# Reading an antibody interface, mutation by mutation

The starting design is an antibody Fv set against the antibiotic biosynthesis monooxygenase of *Zavarzinia aquatilis*. All structures and binding effects here come from calculation, not experiment.

Target sequence: MLGLIATMRIQDGKTAEFERVFLDLAAKVRANEPGNLTYQLTRSRAEPNTYKVLEIYSDEAAFKAHGASDHFKAAGPALGSVLAGRPDLEILDGIVGA

Starting design: VH: QVQLVQSGAEVKKPGASVKVSCKASGYGSLKDYIHWVRQAPGQGLEWMGEINLLVDGTNYNEKFKSRVTMTRDTSTSTVYMELSSLRSEDTAVYYCARETGYWSFGLWGQGTTVTVSS VL: DIQMTQSPSSLSASVGDRVTITCRASQGISFHVAWYQQKPGKAPKLLIYSADKLETGVPSRFSGSGSGTDFTFTISSLQPEDIATYYCQQWLFFTVTFGQGTKLEIK

Structure prediction before any mutation:
């Protein structure tokens, strides 16, 4: 079981557009990726224009399938237009029984 | 301070492979991607691909995808780029580079000259 | 792939001149442009990122502008040490593409 935290920093004034684009993507992830167990957008309370995506995958193959999916690739240009910087990824090992 | 130090110059024959190393000295974090960019004599810059330092995740330029392999050794903070089935057109300086987080490359290795000649 | 058409391919100017180099992307890339300086035998050096942001330690005579498909790099007052080849670079999404370069010489 693989966990990820993706930190996404958004351009000033573009957070509403980012949320719209991301929530459309998230719906497609939930509908089409059985190996994705969690795909939750959260907003930082401390840092303006900053979001964290909380992700859980059944294994690394499921994560690779997410990155290779048509719906993820199709969202890329719109996400690129609202991001202030490239997302930071933190990779985590799932702990059994949690 | 982080520096990227690459392996020395190589002379190869057509059909051989070359493996270039890139070591991060003064290295503090394994979160970033390392990219490879080459430059043939008198030519421009050509992006070859990237490797994620935290997972063995790669993204290759389609031009090189069938012949390039990027790997890492976390114990030595070293990244490798291997190019197989070398041709004379692969004669170039090969750079490793670290991204800034803003879709750009702020830190570059010194370059490795690879010469492919019969 | 997104193509970057850089012009001119070479340029000769005098010290103190204003120098302008342009890049055109084959499709919209928002602000995802960087500009590099490369001197002979050296690795490229980042000057401008995100179309108009000056990298730390880069002299203020260097600037960038543009969005969408048309991008401009400017040296406000050319100095002797600015002899180099200059490259634009796009990175909207999955791949990185460089312009073919502009060789800048001083008269």
């Amino acid at each position: 079981m693989l966990g990820l935290i993706a930190t996404m920093r958004i351009q000033d004034g573009k957070t509403a557009e980012f949320e719209r684009v991301f929530l459309d993507l998230a719906a497609k992830v939930r509908a089409n990726e059985p190996g994705n167990l969690t795909y939750q957008l959260t907003r930082s309370r401390a840092e303006p224009n900053t979001y964290k995506v909380l992700e859980i995958y059944s294994d690394e193959a499921a994560f690779k399938a997410h990155g290779a999916s048509d719906h993820f690739k199709a969202a890329g240009p719109a996400l690129g237009s609202v991001l202030a910087g490239r997302p930071d990824l933190e990779i985590l090992d799932g702990i059994v029984g949690a | 301070q982080v520096q990227l130090v690459q392996s020395g110059a190589e002379v190869k024959k057509p059909g051989a492979s070359v493996k270039v190393s890139c070591k991060a000295s003064g290295y503090g974090s394994l979160k970033d991607y390392i990219h490879w960019v080459r430059q043939a004599p008198g030519q421009g810059l050509e992006w070859m691909g990237e490797i994620n330092l935290l997972v063995d995740g790669t993204n290759y330029n389609e031009k090189f995808k069938s012949r390039v392999t990027m790997t890492r050794d976390t114990s030595t903070s070293t990244v490798y780029m291997e190019l197989s089935s070398l041709r004379s057109e692969d004669t170039a300086v090969y750079y490793c580079a670290r991204e800034t987080g803003y879709w750009s490359f702020g830190l570059w290795g010194q370059g490795t000259t690879v010469t492919v000649s019969s | 792939d997104i193509q970057m058409t850089q012009s001119p391919s070479s340029l000769s100017a005098s010290v103190g001149d204003r120098v302008t180099i342009t890049c055109r992307a084959s499709q919209g890339i928002s602000f995802h442009v960087a500009w590099y300086q490369q001197k002979p035998g050296k690795a490229p050096k980042l000057l401008i990122y995100s179309a108009d942001k000056l990298e730390t330690g880069v002299p203020s005579r260097f600037s960038g502008s543009g969005s969408g498909t048309d991008f401009t790099f400017t040296i406000s007052s050319l100095q002797p040490e600015d002899i180099a080849t200059y490259y634009c670079q796009q990175w909207l999404f999955f791949t990185v593409t460089f312009g073919q370069g502009t060789k800048l010489e001083i008269k």

HC and LC mark the antibody's heavy and light chains, each numbered sequentially. The Fv surrounds R86 in a target loop. HC E50 and E99 form salt bridges with it, HC Y33 and LC W91 lie against it, and HC G101 makes a backbone-to-backbone hydrogen bond. Nearby, LC F93 and F94 rest on a target helix, while HC V55 reaches target I91 on a strand.

Each step mutates the template, meaning the best design so far, and is compared with it.

## Step 1

Q: What does HC G101S + LC S30N do?

A: Predicted binding is weaker. In the template, HC G101 in CDR-H3 bonds to the backbone of target R86, and LC S30 in CDR-L1 grazes target S81. The variant cannot be placed reliably, so the cause is unclear.

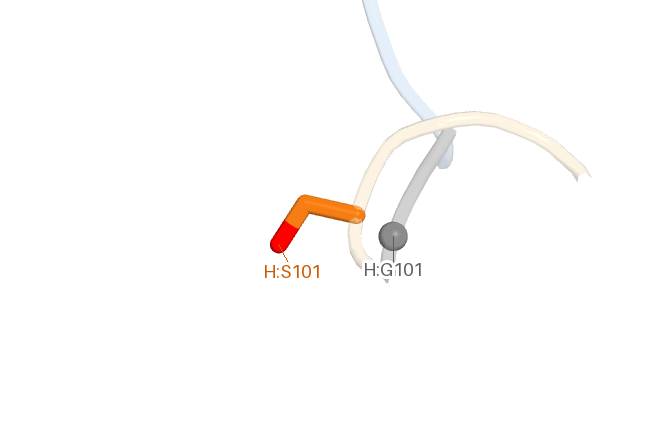
HC G101S is overlaid on the template's pose, with the old side chain gray and the new orange; target residues would be blue, but none is close enough to draw. In every panel, a dashed line is a polar contact in that particular model; a bond that most other predictions lack is treated as absent in the text.

## Step 2

Q: How does LC F93M fare in CDR-L3?

A: It is favored by the calculation and becomes the template. Phenylalanine covers target G76 and P77; methionine keeps G76 and trades P77 for G80 and L83. LC F94 also gains target G76. Glycines leave a helix backbone exposed, and a flexible nonpolar chain may follow that surface better than a rigid ring.

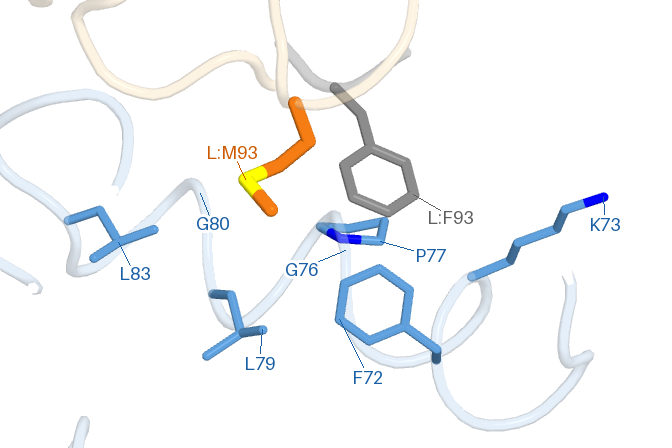
LC F93M is shown with target G76, P77, G80 and L83.

## Step 3

Q: What comes of HC D56E + LC F31K + LC F94I?

A: The variant scores far below the template and has no dependable pose. Previously, HC D56 just reaches target K64, LC F31 leans on target Q11, and LC F94 covers target F72, K73 and G76. Removing both rings plausibly costs contact surface, though no mutation is isolated.

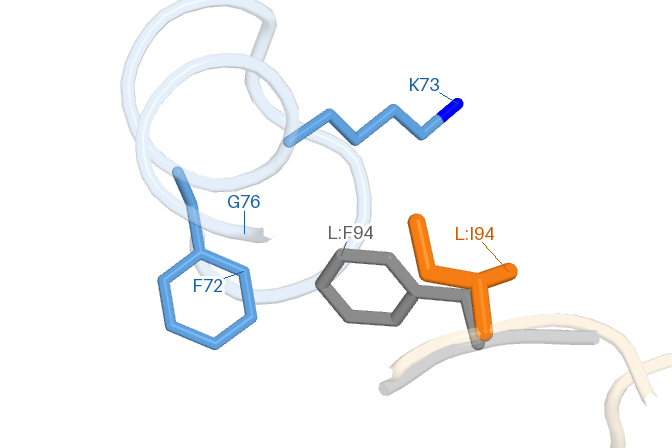
LC F94I is overlaid on the template's pose beside target F72, K73 and G76.

## Step 4

Q: And HC E50P + HC D56S + LC H32K?

A: This is expected to be a weaker binder. Proline in CDR-H2 removes HC E50's salt bridge to target R86, and HC Y33 and E99 no longer nestle against that arginine. HC S56 makes no lasting contact, while LC K32 preserves histidine's hydrogen bond to the target G80 backbone. Disturbance around R86 is a plausible cause.

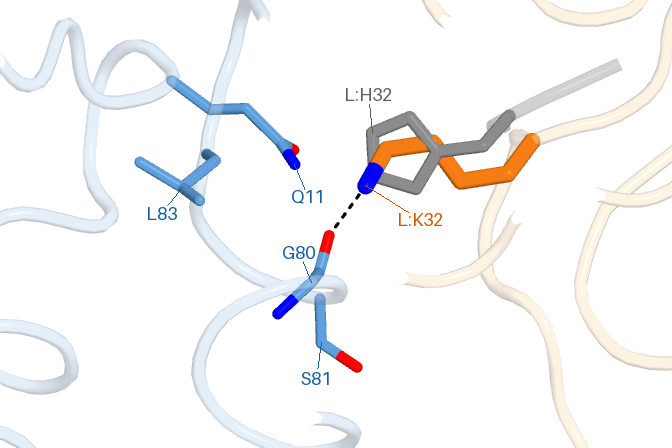
LC H32K appears with target Q11, G80, S81 and L83.

## Step 5

Q: What is the effect of HC Y33K + LC F94L?

A: The pair is much less likely to bind, by the model, which finds no trustworthy placement. Lysine in CDR-H1 replaces a ring lying against target R86, where a positive charge could be repelled. Leucine offers less surface than LC F94 presents to target F72, K73 and G76. Either could be responsible.

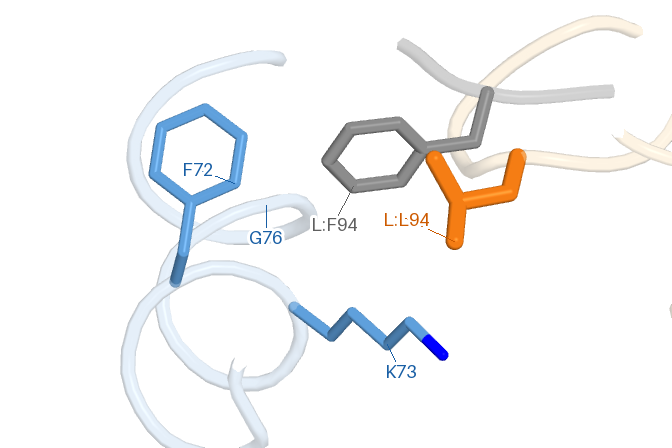
LC F94L is drawn beside target F72, K73 and G76.

## Step 6

Q: What happens with LC H32E in CDR-L1?

A: Predicted binding is far weaker. Glutamate loses the hydrogen bond to the target G80 backbone and only brushes Q11 and L83. The pose shifts: LC K53 gains a salt bridge to target D12, but HC G101 and LC W91 let go of target R86. Histidine and lysine can donate a hydrogen bond to a backbone carbonyl, whereas charged glutamate cannot, which may explain the loss.

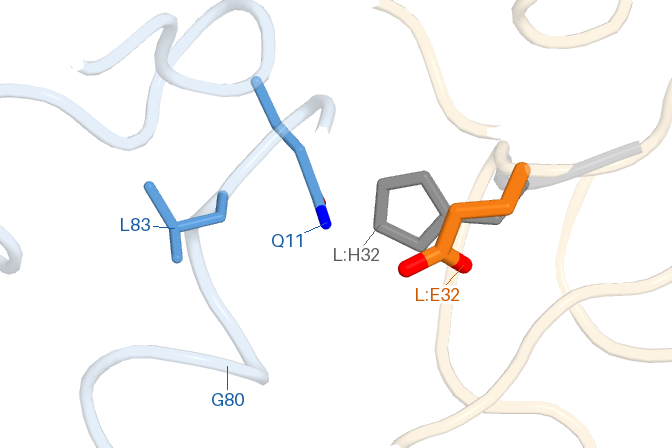
LC H32E is shown with target Q11, G80 and L83, with the old binder overlaid on the new pose.

## Step 7

Q: Where does HC N52L + HC L54E + HC W103Y lead?

A: The calculation favors it, making it the new template. In CDR-H2, HC L52 now skims target F63 and L89, and HC E54 keeps leucine's contact with target I91. HC V55 gains target E60 and F63, and HC D56 forms a salt bridge with target K64. The smaller HC Y103 gives up target L83 but retains G85 and R86. Closer CDR-H2 engagement may be the benefit, though the mutations share the credit.

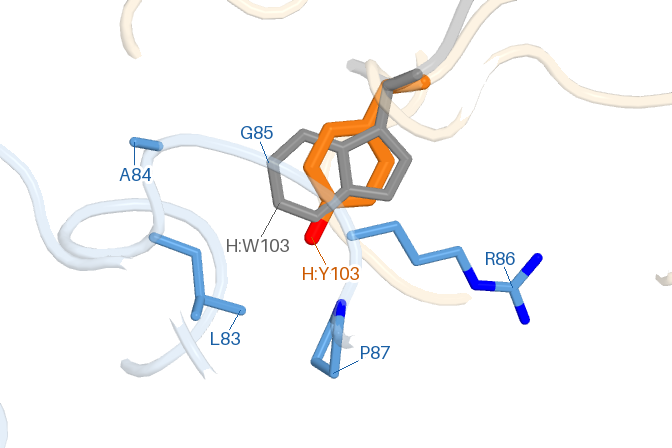
HC W103Y sits beside the target loop from L83 to P87.

## Step 8

Q: How does HC E99K + LC F31Y compare?

A: It scores far below the template. HC K99 in CDR-H3 still touches target R86, but a like charge replaces the salt bridge, and HC Y33 loses its contact there. LC Y31 meets target Q11 as phenylalanine does, so charge reversal is the likelier culprit.

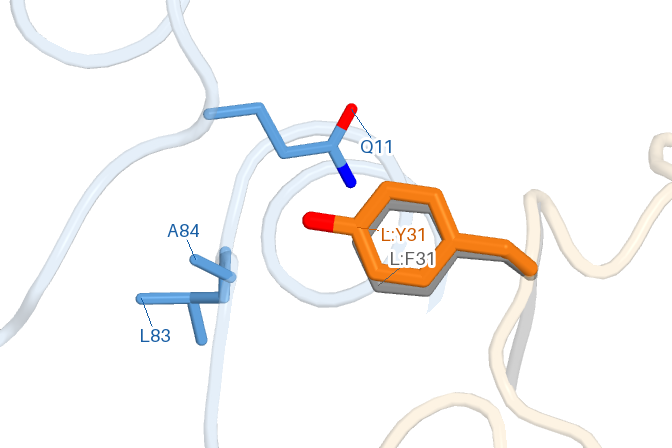
LC F31Y is drawn with target Q11, L83 and A84.

## Step 9

Q: What does HC G101P change?

A: Predicted binding is about the same, and the template stays. The backbone hydrogen bond with target R86 survives, presumably through the carbonyl, since proline has no amide hydrogen. HC Y102 leaves target G85 and HC D32 approaches the like-charged target D88, with little net effect.

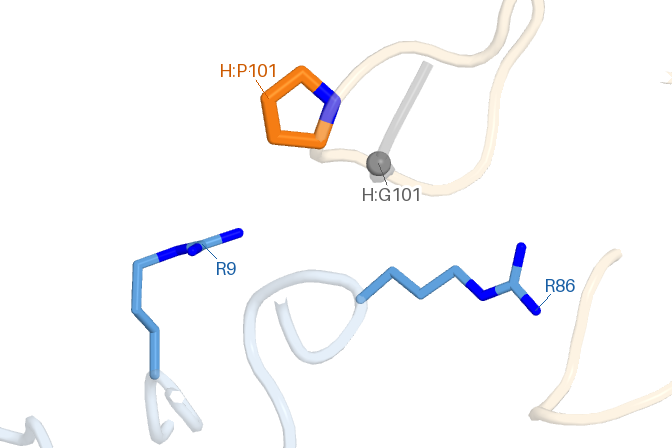
HC G101P appears with target R9 and R86.

## Step 10

Q: What about LC S30Y?

A: It is strongly disfavored by the calculation. In this template, serine hydrogen-bonds to target Q11; tyrosine only glances off Q11, K14 and S81. Neighboring LC F31 loses Q11 too, despite a new bond from HC Y103 to target R86. The ring may be too bulky for this edge of the interface.

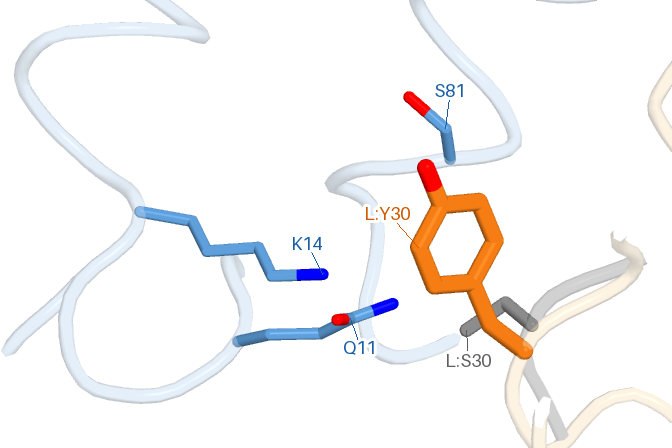
LC S30Y is shown near target Q11, K14 and S81.

## Step 11

Q: How does LC L92H do in CDR-L3?

A: The model makes it less likely to bind. Leucine spans target P77 and G80, while histidine holds only P77. LC F31 gains target A84, but HC D56's salt bridge to target K64 disappears. A flat, polar ring probably suits this helix face less well.

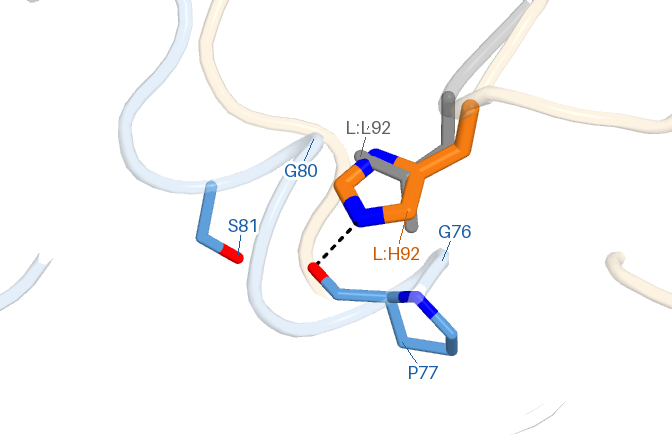
LC L92H is drawn against target G76, P77, G80 and S81.

## Step 12

Q: What follows from HC Y33K + LC W91L + LC L92V?

A: A much weaker binder is expected. HC K33 scarcely reaches target R86, LC L91 loses it, and HC E50's salt bridge to it breaks. The shorter LC V92 keeps target G80 but not P77. Stripping both rings from around the arginine while adding positive charge probably loosens its pocket.

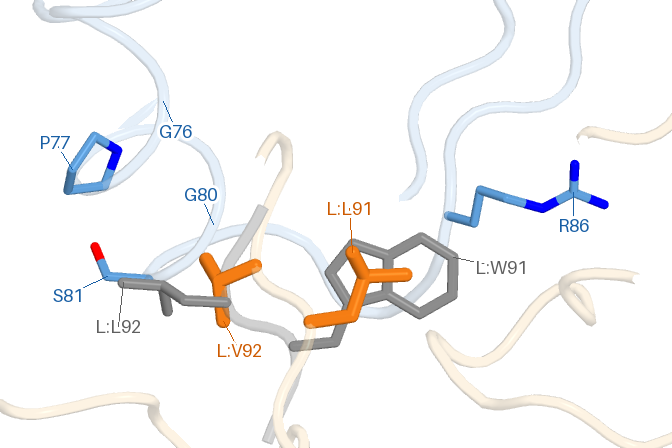
LC W91L and L92V appear with target P77, G80 and R86.

## Step 13

Q: What does LC L92A do?

A: Predicted binding weakens. Alanine holds neither target P77 nor G80, and LC W91 shifts from target R86 to G80. Together with the histidine result, this suggests that the position needs leucine's nonpolar reach.

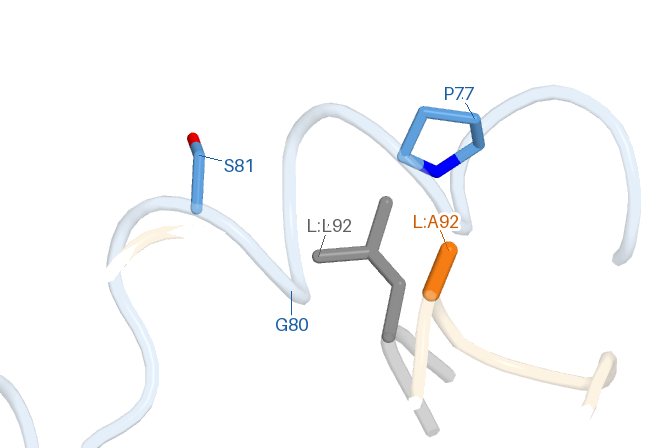
LC L92A is shown with target P77, G80 and S81.

## Step 14

Q: What is the result of HC G57L + LC W91R?

A: The pair scores above the template and replaces it. Leucine gives CDR-H2 a hydrophobic contact with target F63 that glycine lacks, though HC V55 loses its own. LC F31 gains target A84, and LC M93 regains target G80. LC R91 puts a like charge near target R86, where tryptophan lay. The other gains may outweigh that repulsion, but neither mutation is tested alone.

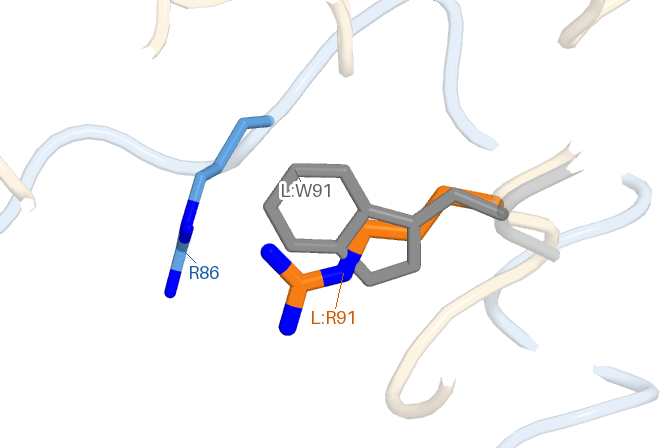
LC W91R is drawn beside target R86.

## Step 15

Q: How does HC E99M + HC Y103F turn out?

A: It scores level with the template, which stays. The salt bridges from HC positions 50 and 99 to target R86 vanish, but the backbones of HC M99 and T100 bond to it, and LC R91 is no longer close. These changes may offset each other. HC F103 covers target G85 and R86 as tyrosine does.

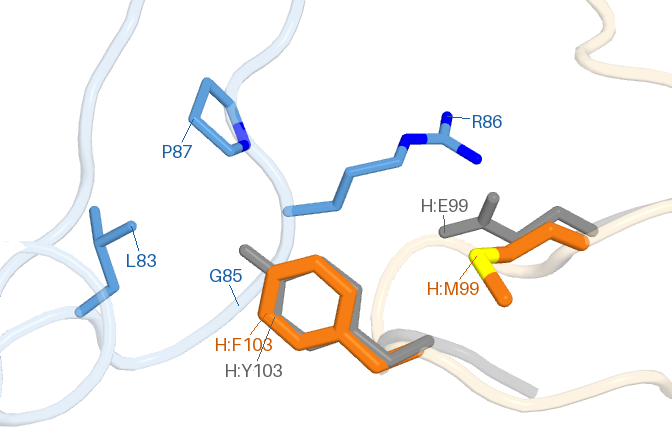
HC E99M and Y103F appear with target L83, G85, R86 and P87.

## Step 16

Q: And HC E99M + HC G101P?

A: Expected binding hardly moves, so neither is adopted. Backbone hydrogen bonds again replace the salt bridges to target R86, and HC P101 preserves glycine's bond. In this template, a neutral residue at HC 99 appears tolerable.

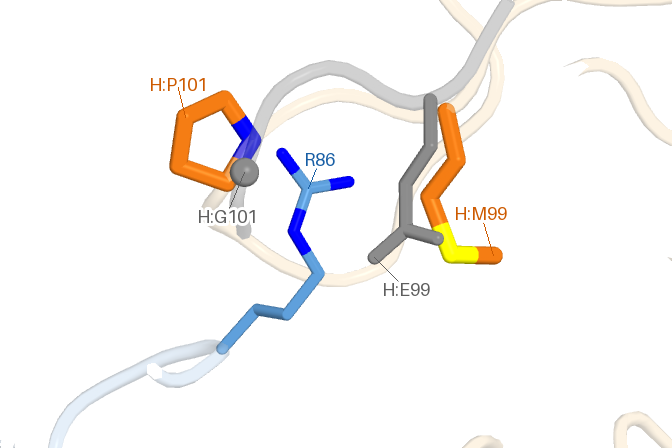
HC E99M and G101P are shown with target R86.

## Step 17

Q: What happens with HC K31R + LC F31D + LC F94I?

A: The calculation heavily disfavors it. In CDR-H1, arginine turns a faint contact with the target strand into salt bridges with D88 and E90. However, LC D31 loses target A84 and nearly Q11, and LC I94 loses target F72, K73 and G76. The lost aromatic contacts seem to outweigh the new charge pairs.

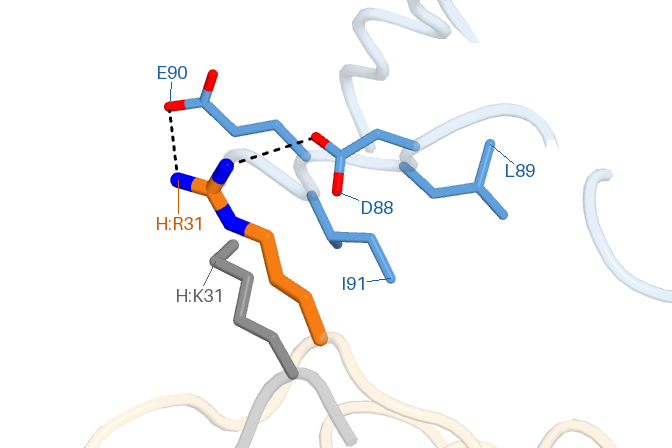
HC K31R is drawn with target D88, L89, E90 and I91.

## Step 18

Q: What does HC S29F + HC Y103F + LC T95K bring?

A: Predicted binding is essentially unchanged, and the template stays. HC 29 and LC 95 have no lasting target contact before or after, although LC M93 loses target L79 and G80. HC F103 retains target G85 and R86, suggesting that tyrosine's hydroxyl is dispensable.

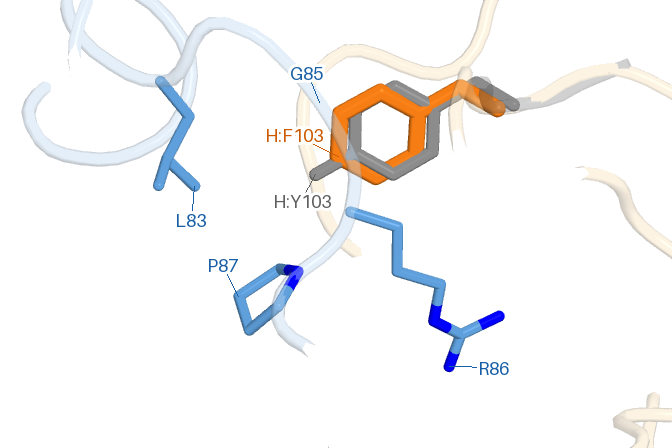
HC Y103F appears with target L83, G85, R86 and P87.

## What this target wants from a binder

The best design comes from step 14 and carries HC N52L + L54E + G57L + W103Y and LC W91R + F93M. It is expected to be a far stronger binder than the start, and its interface is modelled with confidence.

Final design: VH: QVQLVQSGAEVKKPGASVKVSCKASGYGSLKDYIHWVRQAPGQGLEWMGEILLEVDLTNYNEKFKSRVTMTRDTSTSTVYMELSSLRSEDTAVYYCARETGYYSFGLWGQGTTVTVSS VL: DIQMTQSPSSLSASVGDRVTITCRASQGISFHVAWYQQKPGKAPKLLIYSADKLETGVPSRFSGSGSGTDFTFTISSLQPEDIATYYCQQRLMFTVTFGQGTKLEIK

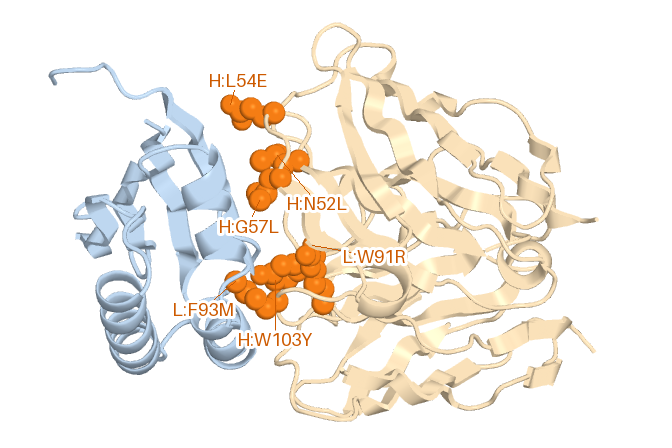
The final complex shows the target in pale blue and the binder in pale orange, with side chains changed from the start as orange spheres.

The predictions favor enclosing target R86 with rings at HC 33 and 103, a backbone bond from HC 101, and acids at HC 50 and 99, though backbone bonds can stand in for the salt bridges. Variants with lysine at HC 33 or 99 fare badly. LC R91 cautions against ruling out every nearby positive charge.

Along the target helix from F72 to G80, the calculation prefers sizeable nonpolar side chains: LC L92, M93 and F94. CDR-L1 appears to need a small polar residue at LC 30, a ring at LC 31 and a hydrogen-bond donor at LC 32. In CDR-H2, the favored design sets HC L57 against target F63, HC D56 against K64, and HC E54 and V55 against I91.

The predictions argue against bulk at LC 30, an acid at LC 32, and a small or polar residue at LC 92. Every variant lacking the ring at LC 31 or 94 also scores far below its template, although each carries other mutations too.